Researcher: The target is an Imm33-like domain-containing protein from Acidobacteriaceae, possibly just one domain of it.

Target sequence: MSWELAQKQLCTRYQATFTPSHETVNSGFARSTQGLLPLNGLRHVPVNGTTGWYLWCGETFSDAPDFFQPVHTLHIYEQYPEVAELLGLPPGYRFLKAREYLDVWFDPNLLIETL

Our starting point is a 94-residue minibinder: SESREELIERLYEIAIYPLRRLFEEGRPTPEQVAELFDRIAHKMLAALGEPATPEEIERVRGFLEELVRERPGFGADRPYTIEEFDRLVRERLQ

Predicted starting complex, target first:
């Protein structure tokens, strides 16, 4: 259903501004990595009407231009409910989720804008 | 009962992810590293079903020190794979 309440509650726990990630807005997902562990996510400042979230699985990140594909965020909520409440965290936040492990942190480098 | 593969996955989550995170944040202080090693050692011994005696804690801390020393970049570009970790656990802890 809606994750908005859970996202707001989590943001309160992190003392962070709630930043919506609407179901029909695009996020980036590395489809080629699906099924691997861990699940990684990071939030850039949104551009082009995206949420700013980029998610991939496994140990390897790729700079290849086609590594991430746009997906409606609804698909992330359906496939990865275990991280859905994290997607309300503002730009700069990152996470790593494994079976019994969750780490969430702020990376200010994600906020650097090209001027 | 837990399979070997499940045990190694748990040990990997206990040790490798927190260490990678600590070193990715920059240069941790010796105190930060020592505190994390102690927490990891206690959790690893519990997962292995072994008592957390001072001797066993020090044995696991030595193993962790070797992992960090042998792969100083402990970050995303040189992670231990789960297969490598399994081998090192078998060879050095078991």
């Amino acid at each position: 259903m809606s994750w908005e309440l859970a996202q707001k509650q989590l943001c309160t726990r992190y003392q962070a501004t709630f930043t919506p990630s609407h179901e029909t807005v695009n996020s980036g997902f590395a489809r080629s990595t699906q099924g691997l562990l861990p699940l990684n996510g990071l939030r850039h400042v949104p551009v082009n009407g995206t949420t700013g979230w980029y998610l991939w699985c496994g140990e390897t990140f790729s700079d290849a231009p086609d590594f991430f594909q746009p997906v409606h965020t609804l698909h992330i909520y359906e496939q990865y409910p275990e991280v859905a409440e994290l997607l309300g965290l503002p730009p700069g936040y990152r996470f790593l989720k494994a079976r019994e492990y969750l780490d969430v942190w702020f990376d200010p480098n994600l906020l650097i804008e090209t001027l | 009962s837990e399979s070997r593969e499940e045990l190694i996955e748990r040990l990997y989550e206990i040790a490798i992810y927190p260490l990678r995170r600590l070193f990715e944040e920059g240069r941790p202080t010796p105190e930060q590293v020592a505190e994390l090693f102690d927490r990891i050692a206690h959790k690893m011994l519990a997962a292995l079903g072994e008592p957390a005696t001072p001797e066993e804690i020090e044995r696991v801390r030595g193993f962790l020190e070797e992992l960090v020393r042998e792969r100083p970049g402990f970050g995303a570009d040189r992670p231990y794979t789960i297969e490598e970790f399994d081998r090192l656990v078998r060879e050095r802890l078991q």

Where does it sit?

Modeller: Its first helix lies across target strand residues L96, A98, Y101 and D103, near W105, with loop residues L37, P38, E59 and R99 around them. Every structure here is computed, and every effect on binding is inferred from those models, not measured.

Researcher: Binder R21, in helix 1, forms a salt bridge with target D103 and touches W105. Might the R21Y candidate be expected to bind more poorly?

Modeller: Yes, poorer binding is expected, and the complex cannot be modelled reliably. Tyrosine has no positive charge to offer D103, which is the likely cost.

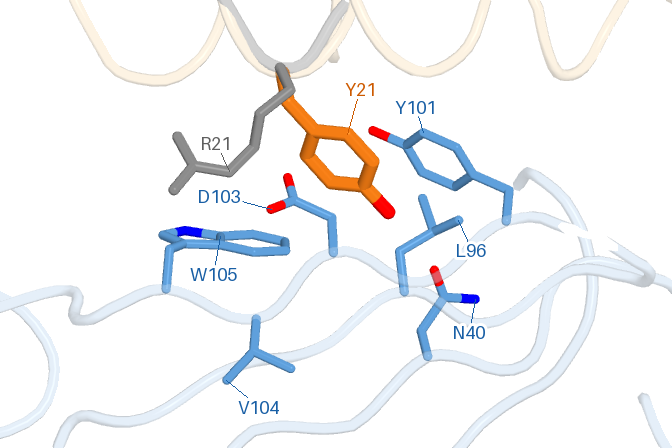
R21Y overlaid on the parent's pose near target Y101, D103 and W105, with the old side chain gray, the new one orange and target residues blue. Dashes in these pictures mark polar contacts in a single prediction; some don't hold up in repeat predictions, and the text doesn't count them.

Researcher: Next door, binder R20 pairs with target E59. Is R20D predicted to reduce binding?

Modeller: Yes, it reduces predicted binding, leaving no dependable pose. Aspartate probably replaces an attraction with repulsion between acids.

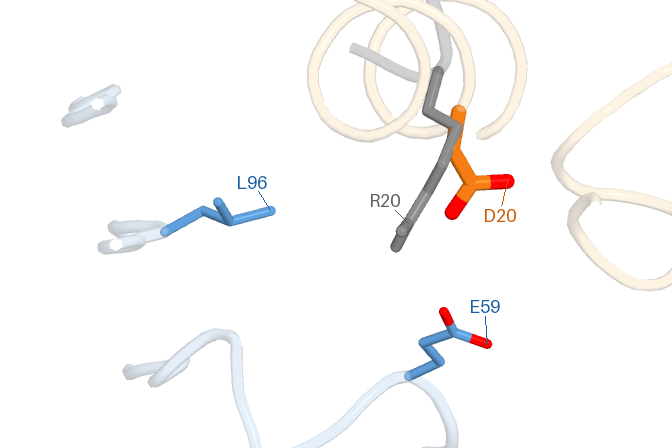
R20D beside target E59 and L96.

Researcher: Binder P18 rests against target Y101. In what direction, if any, would P18K with R20N move predicted binding?

Modeller: Downward, with the placement uncertain. Asparagine cannot keep the E59 salt bridge, and lysine may fit Y101 less well than compact proline, but their effects cannot be separated.

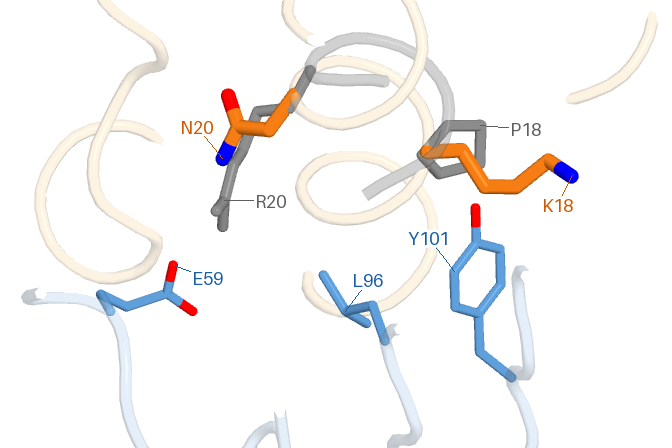
P18K and R20N overlaid on the parent's pose near target E59, L96 and Y101.

Researcher: Binder E24, further along helix 1, has no lasting target contact. Before I put E24R on the order sheet, is it predicted to hurt binding?

Modeller: No, it should help greatly, and it enters the parent sequence. R24 forms a salt bridge with target D103 and lies against W105, which R21 stops touching. Binder Y17 also gains a hydrogen bond to target E59. Arginine probably suits this spot because its flat, charged end can serve both an acid and an aromatic ring.

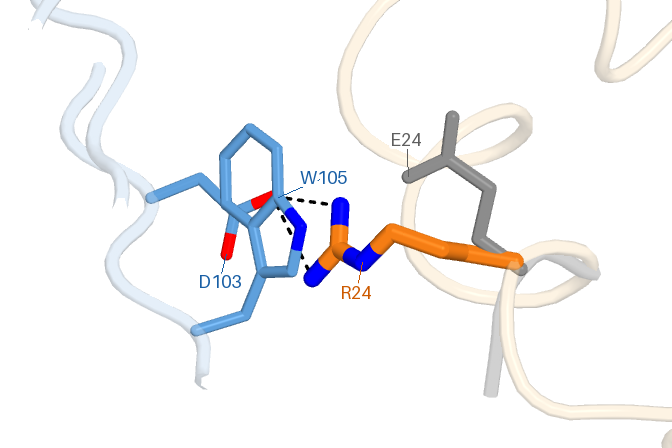
E24R with target D103 and W105, the old binder overlaid on the new pose.

Researcher: With R24 now on D103 and W105, might R24G be expected to bind more poorly?

Modeller: Yes, it should be weaker. Glycine reaches neither residue. Binder R21 returns to W105 and binder E25 hydrogen-bonds to it, but apparently that does not compensate. R24 stays.

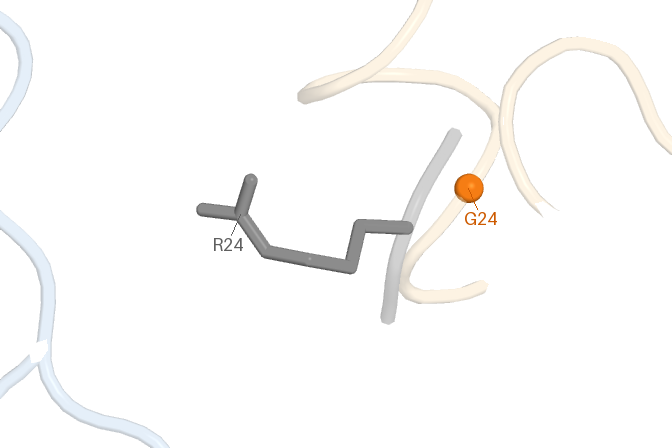
R24G, the old binder overlaid on the new pose, with no target residue close enough to draw.

Researcher: Binder D86, in helix 4, makes no steady contact with the target. Does D86E reduce predicted binding?

Modeller: No, binding holds in the model. Glutamate keeps the charge and likewise finds no target partner. The parent keeps D86.

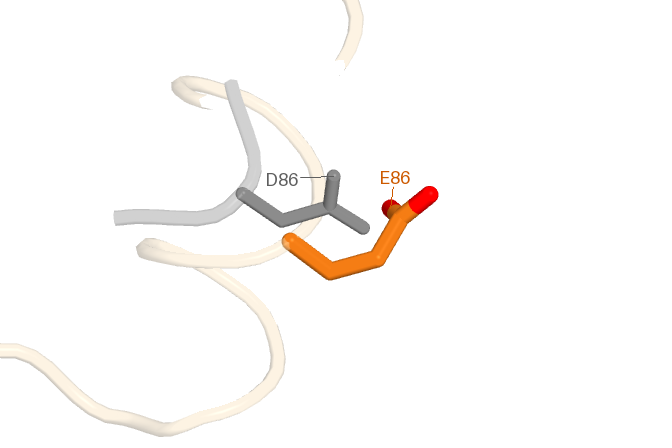
D86E, with no target residue within drawing range.

Researcher: Binder D38, in helix 2, is also off the interface. Which way, if any, would D38N move predicted binding?

Modeller: It stays about level. Asparagine makes no contact either, so this charge seems unimportant to the target. The mutation is not retained.

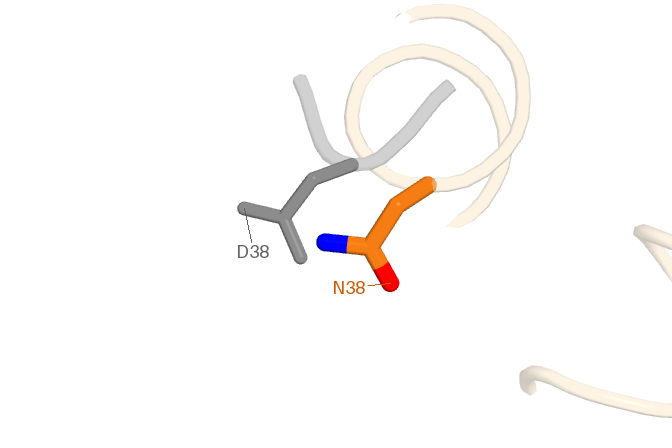
D38N, with no target residue nearby to show.

Researcher: Back in helix 1, binder E13 touches target A98, R99 and Y101 and hydrogen-bonds to the backbone of R99 and E100. Before I order E13I, should I expect binding to suffer?

Modeller: No, it actually helps in the prediction, and joins the parent sequence. Isoleucine gives up the hydrogen bonds but still meets A98, R99 and Y101. Their nonpolar surfaces may prefer a well-fitting hydrocarbon to a partly buried charge.

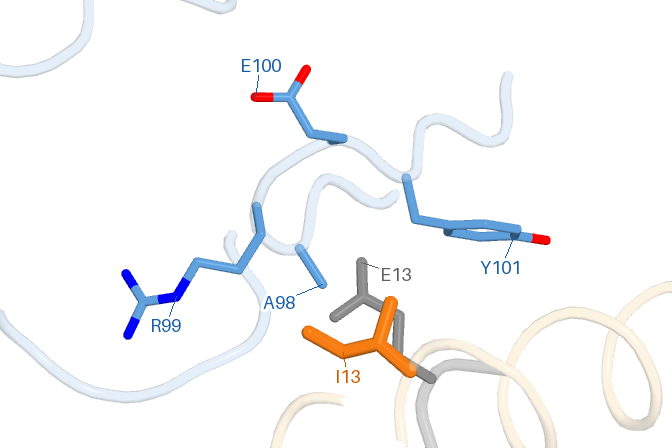
E13I among target A98, R99, E100 and Y101.

Researcher: Neither binder G75, in a loop, nor I82, in helix 4, has a regular target contact. Might G75S with I82F be expected to bind more poorly?

Modeller: No, it should bind better, and both are carried forward. Neither new residue engages the target, so the contacts don't explain the gain, and neither mutation can be credited alone.

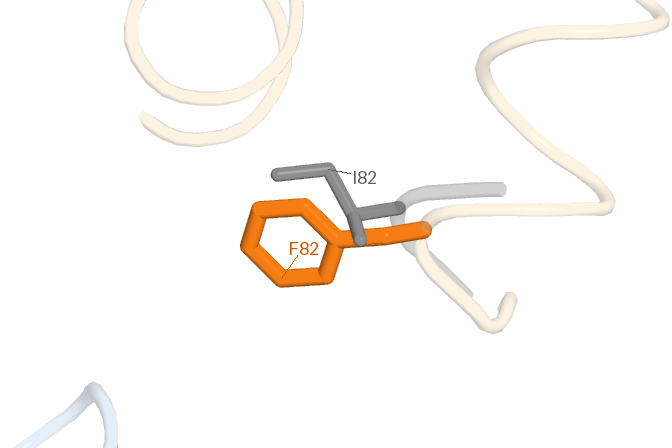
I82F, with no target residue close enough to draw.

Researcher: Binder Y17 nestles among target P38, L96, A98 and Y101, hydrogen-bonding to E59 and, through backbone, to Y101. P18 also touches Y101. Does Y17L with P18F reduce predicted binding?

Modeller: Yes, sharply, and no convincing pose emerges. Leucine may underfill the space left by the ring, or phenylalanine may crowd Y101. This pair cannot tell us which.

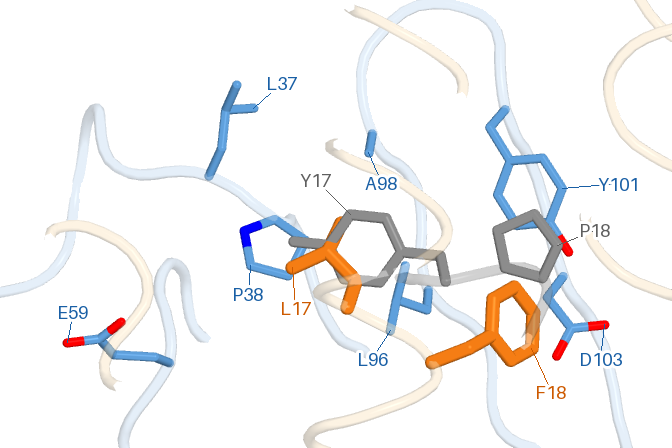
Y17L and P18F near target P38, E59, L96, A98 and Y101.

Researcher: Binder E9, early in helix 1, touches target L37 and makes a salt bridge with R99. Where would E9Q move predicted binding, if anywhere?

Modeller: Far downward, with the binder's position left uncertain. Glutamine is almost the same size but neutral, which suggests that the charge facing R99 is what matters.

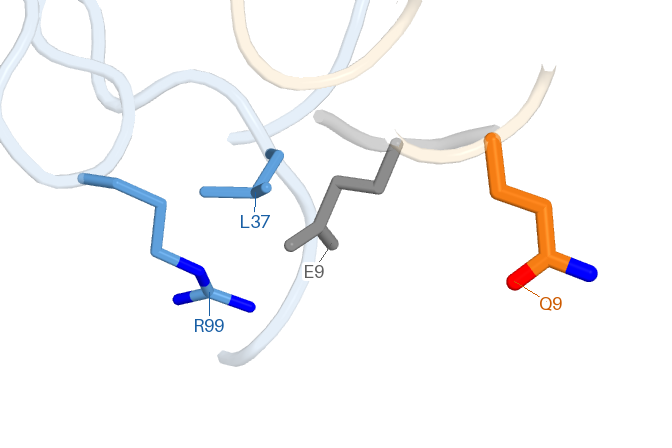
E9Q overlaid on the parent's pose beside target L37 and R99.

Researcher: Binder R24 still contacts target D103 and W105. Before R24K goes on the order sheet, is it predicted to hurt?

Modeller: Yes, predicted binding suffers badly. Lysine keeps the D103 salt bridge but loses W105. Positive charge alone seems insufficient, and arginine's flat guanidinium group probably fits the tryptophan better.

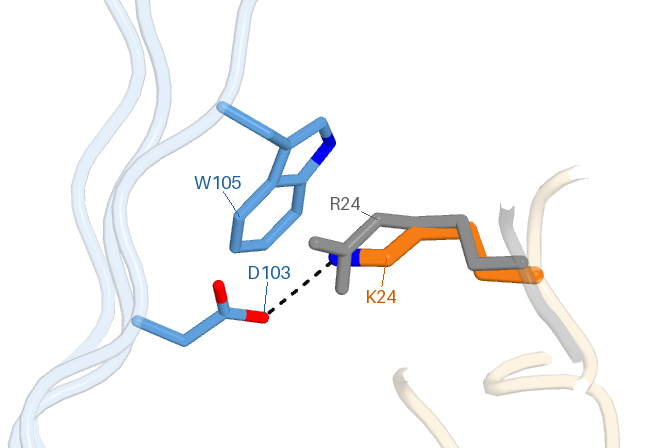
R24K beside target D103 and W105.

Researcher: In the current parent, binder I13 touches target L37 as well as A98, R99 and Y101. Might I13L be expected to bind more poorly?

Modeller: Yes, much poorer binding is expected. Leucine keeps A98 and R99 but loses L37 and Y101, while binder Y12 picks up target E59. The two side chains are isomers, so shape is the likely explanation: isoleucine branches closer to the backbone.

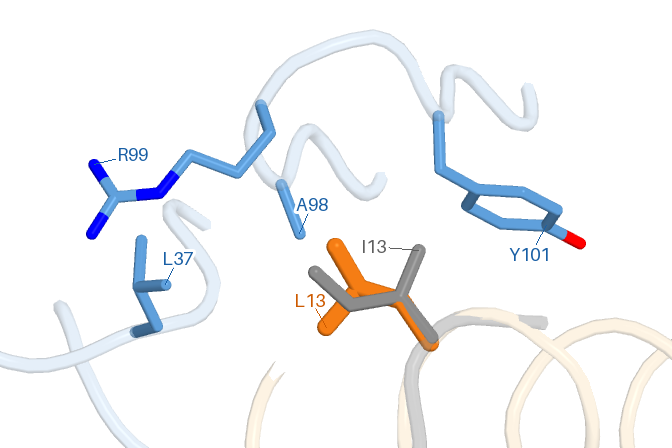
I13L among target L37, A98, R99 and Y101.

Researcher: Binder R21 now meets only target D103, sharing it with R24. Does R21Y reduce predicted binding in this parent?

Modeller: Yes, by a large margin, and again the pose is unreliable. R24 apparently cannot stand in for the salt bridge from R21, though tyrosine's bulk may also contribute.

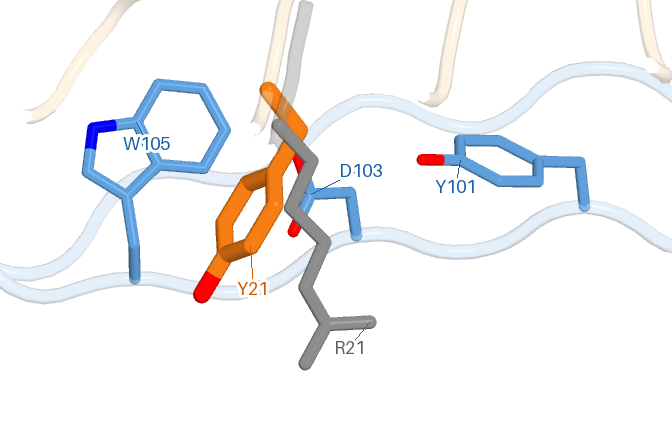
R21Y near target Y101, D103 and W105.

Researcher: Binder Y17 has its ring among target P38, L96, A98 and Y101, and a hydrogen bond to E59. In what direction, if any, would Y17F move predicted binding?

Modeller: No direction; it stays roughly put. Phenylalanine keeps those ring contacts and the backbone hydrogen bond to Y101, and adds L37. The bond to E59 goes, but binder Y12 forms one instead. The hydroxyl seems dispensable here, though the parent keeps Y17.

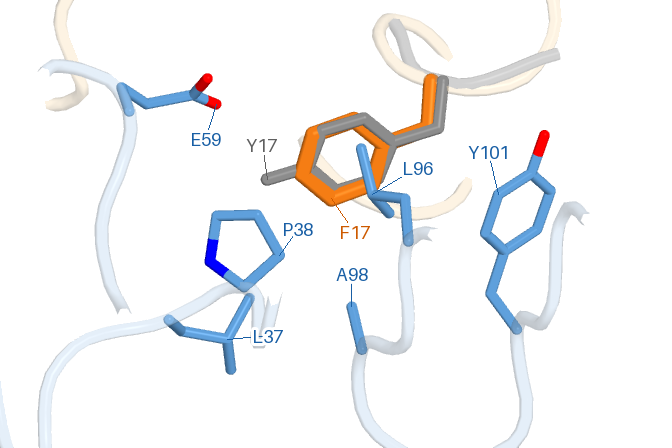
Y17F among target L37, P38, E59, L96, A98 and Y101.

Researcher: Binder R20 still has its salt bridge with target E59. Before I order R20W, is it expected to hurt binding?

Modeller: Yes, predicted binding suffers greatly. Tryptophan leans against E59 without pairing with its charge, the binder shifts, and Y17 loses its hydrogen bond to E59. Like aspartate and asparagine, it lacks the positive charge this position seems to need.

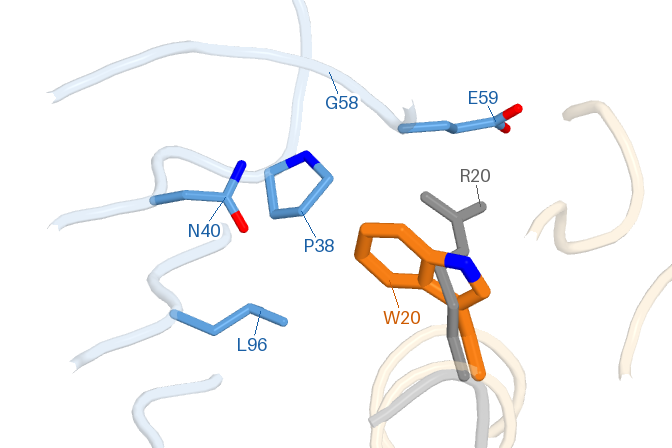
R20W near target P38, E59 and L96, the old binder overlaid on the new pose.

Researcher: Which design comes out best overall?

Modeller: The one carrying E13I, E24R, G75S and I82F. Its interface is confidently modelled, and it is predicted to bind far better than the starting design.

Final sequence: SESREELIERLYIIAIYPLRRLFREGRPTPEQVAELFDRIAHKMLAALGEPATPEEIERVRGFLEELVRERPGFSADRPYTFEEFDRLVRERLQ

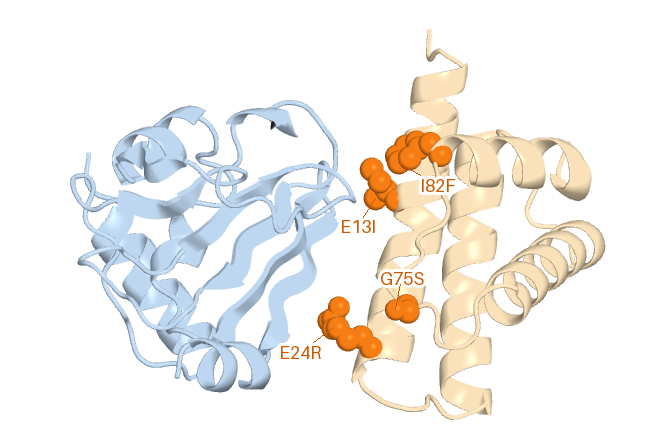
The final complex, with the target pale blue, the binder pale orange and side chains that differ from the start as orange spheres.

Researcher: So what does this target want from a binder?

Modeller: The predictions favor a helix with a nonpolar center and matched charges around it. In the center, they favor isoleucine at binder position 13, against target L37, A98, R99 and Y101, and tyrosine or phenylalanine at 17, against P38, L96, A98 and Y101. Binder P18 also touches Y101, and loop residue P79 touches E59, but neither is tested alone.

Around that center, they favor glutamate at 9 for target R99, arginine at 20 for E59, arginine at 21 for D103, and arginine at 24 for both D103 and W105. Binder S75 and F82 help as a pair in the models, for no visible reason, while the mild changes at 38 and 86 make little difference.

Avoid neutralizing or reversing the interface charges, or trading those at 20 and 21 for aromatic rings. Be wary of conservative-looking swaps too: E9Q, I13L and R24K each carry a large predicted cost.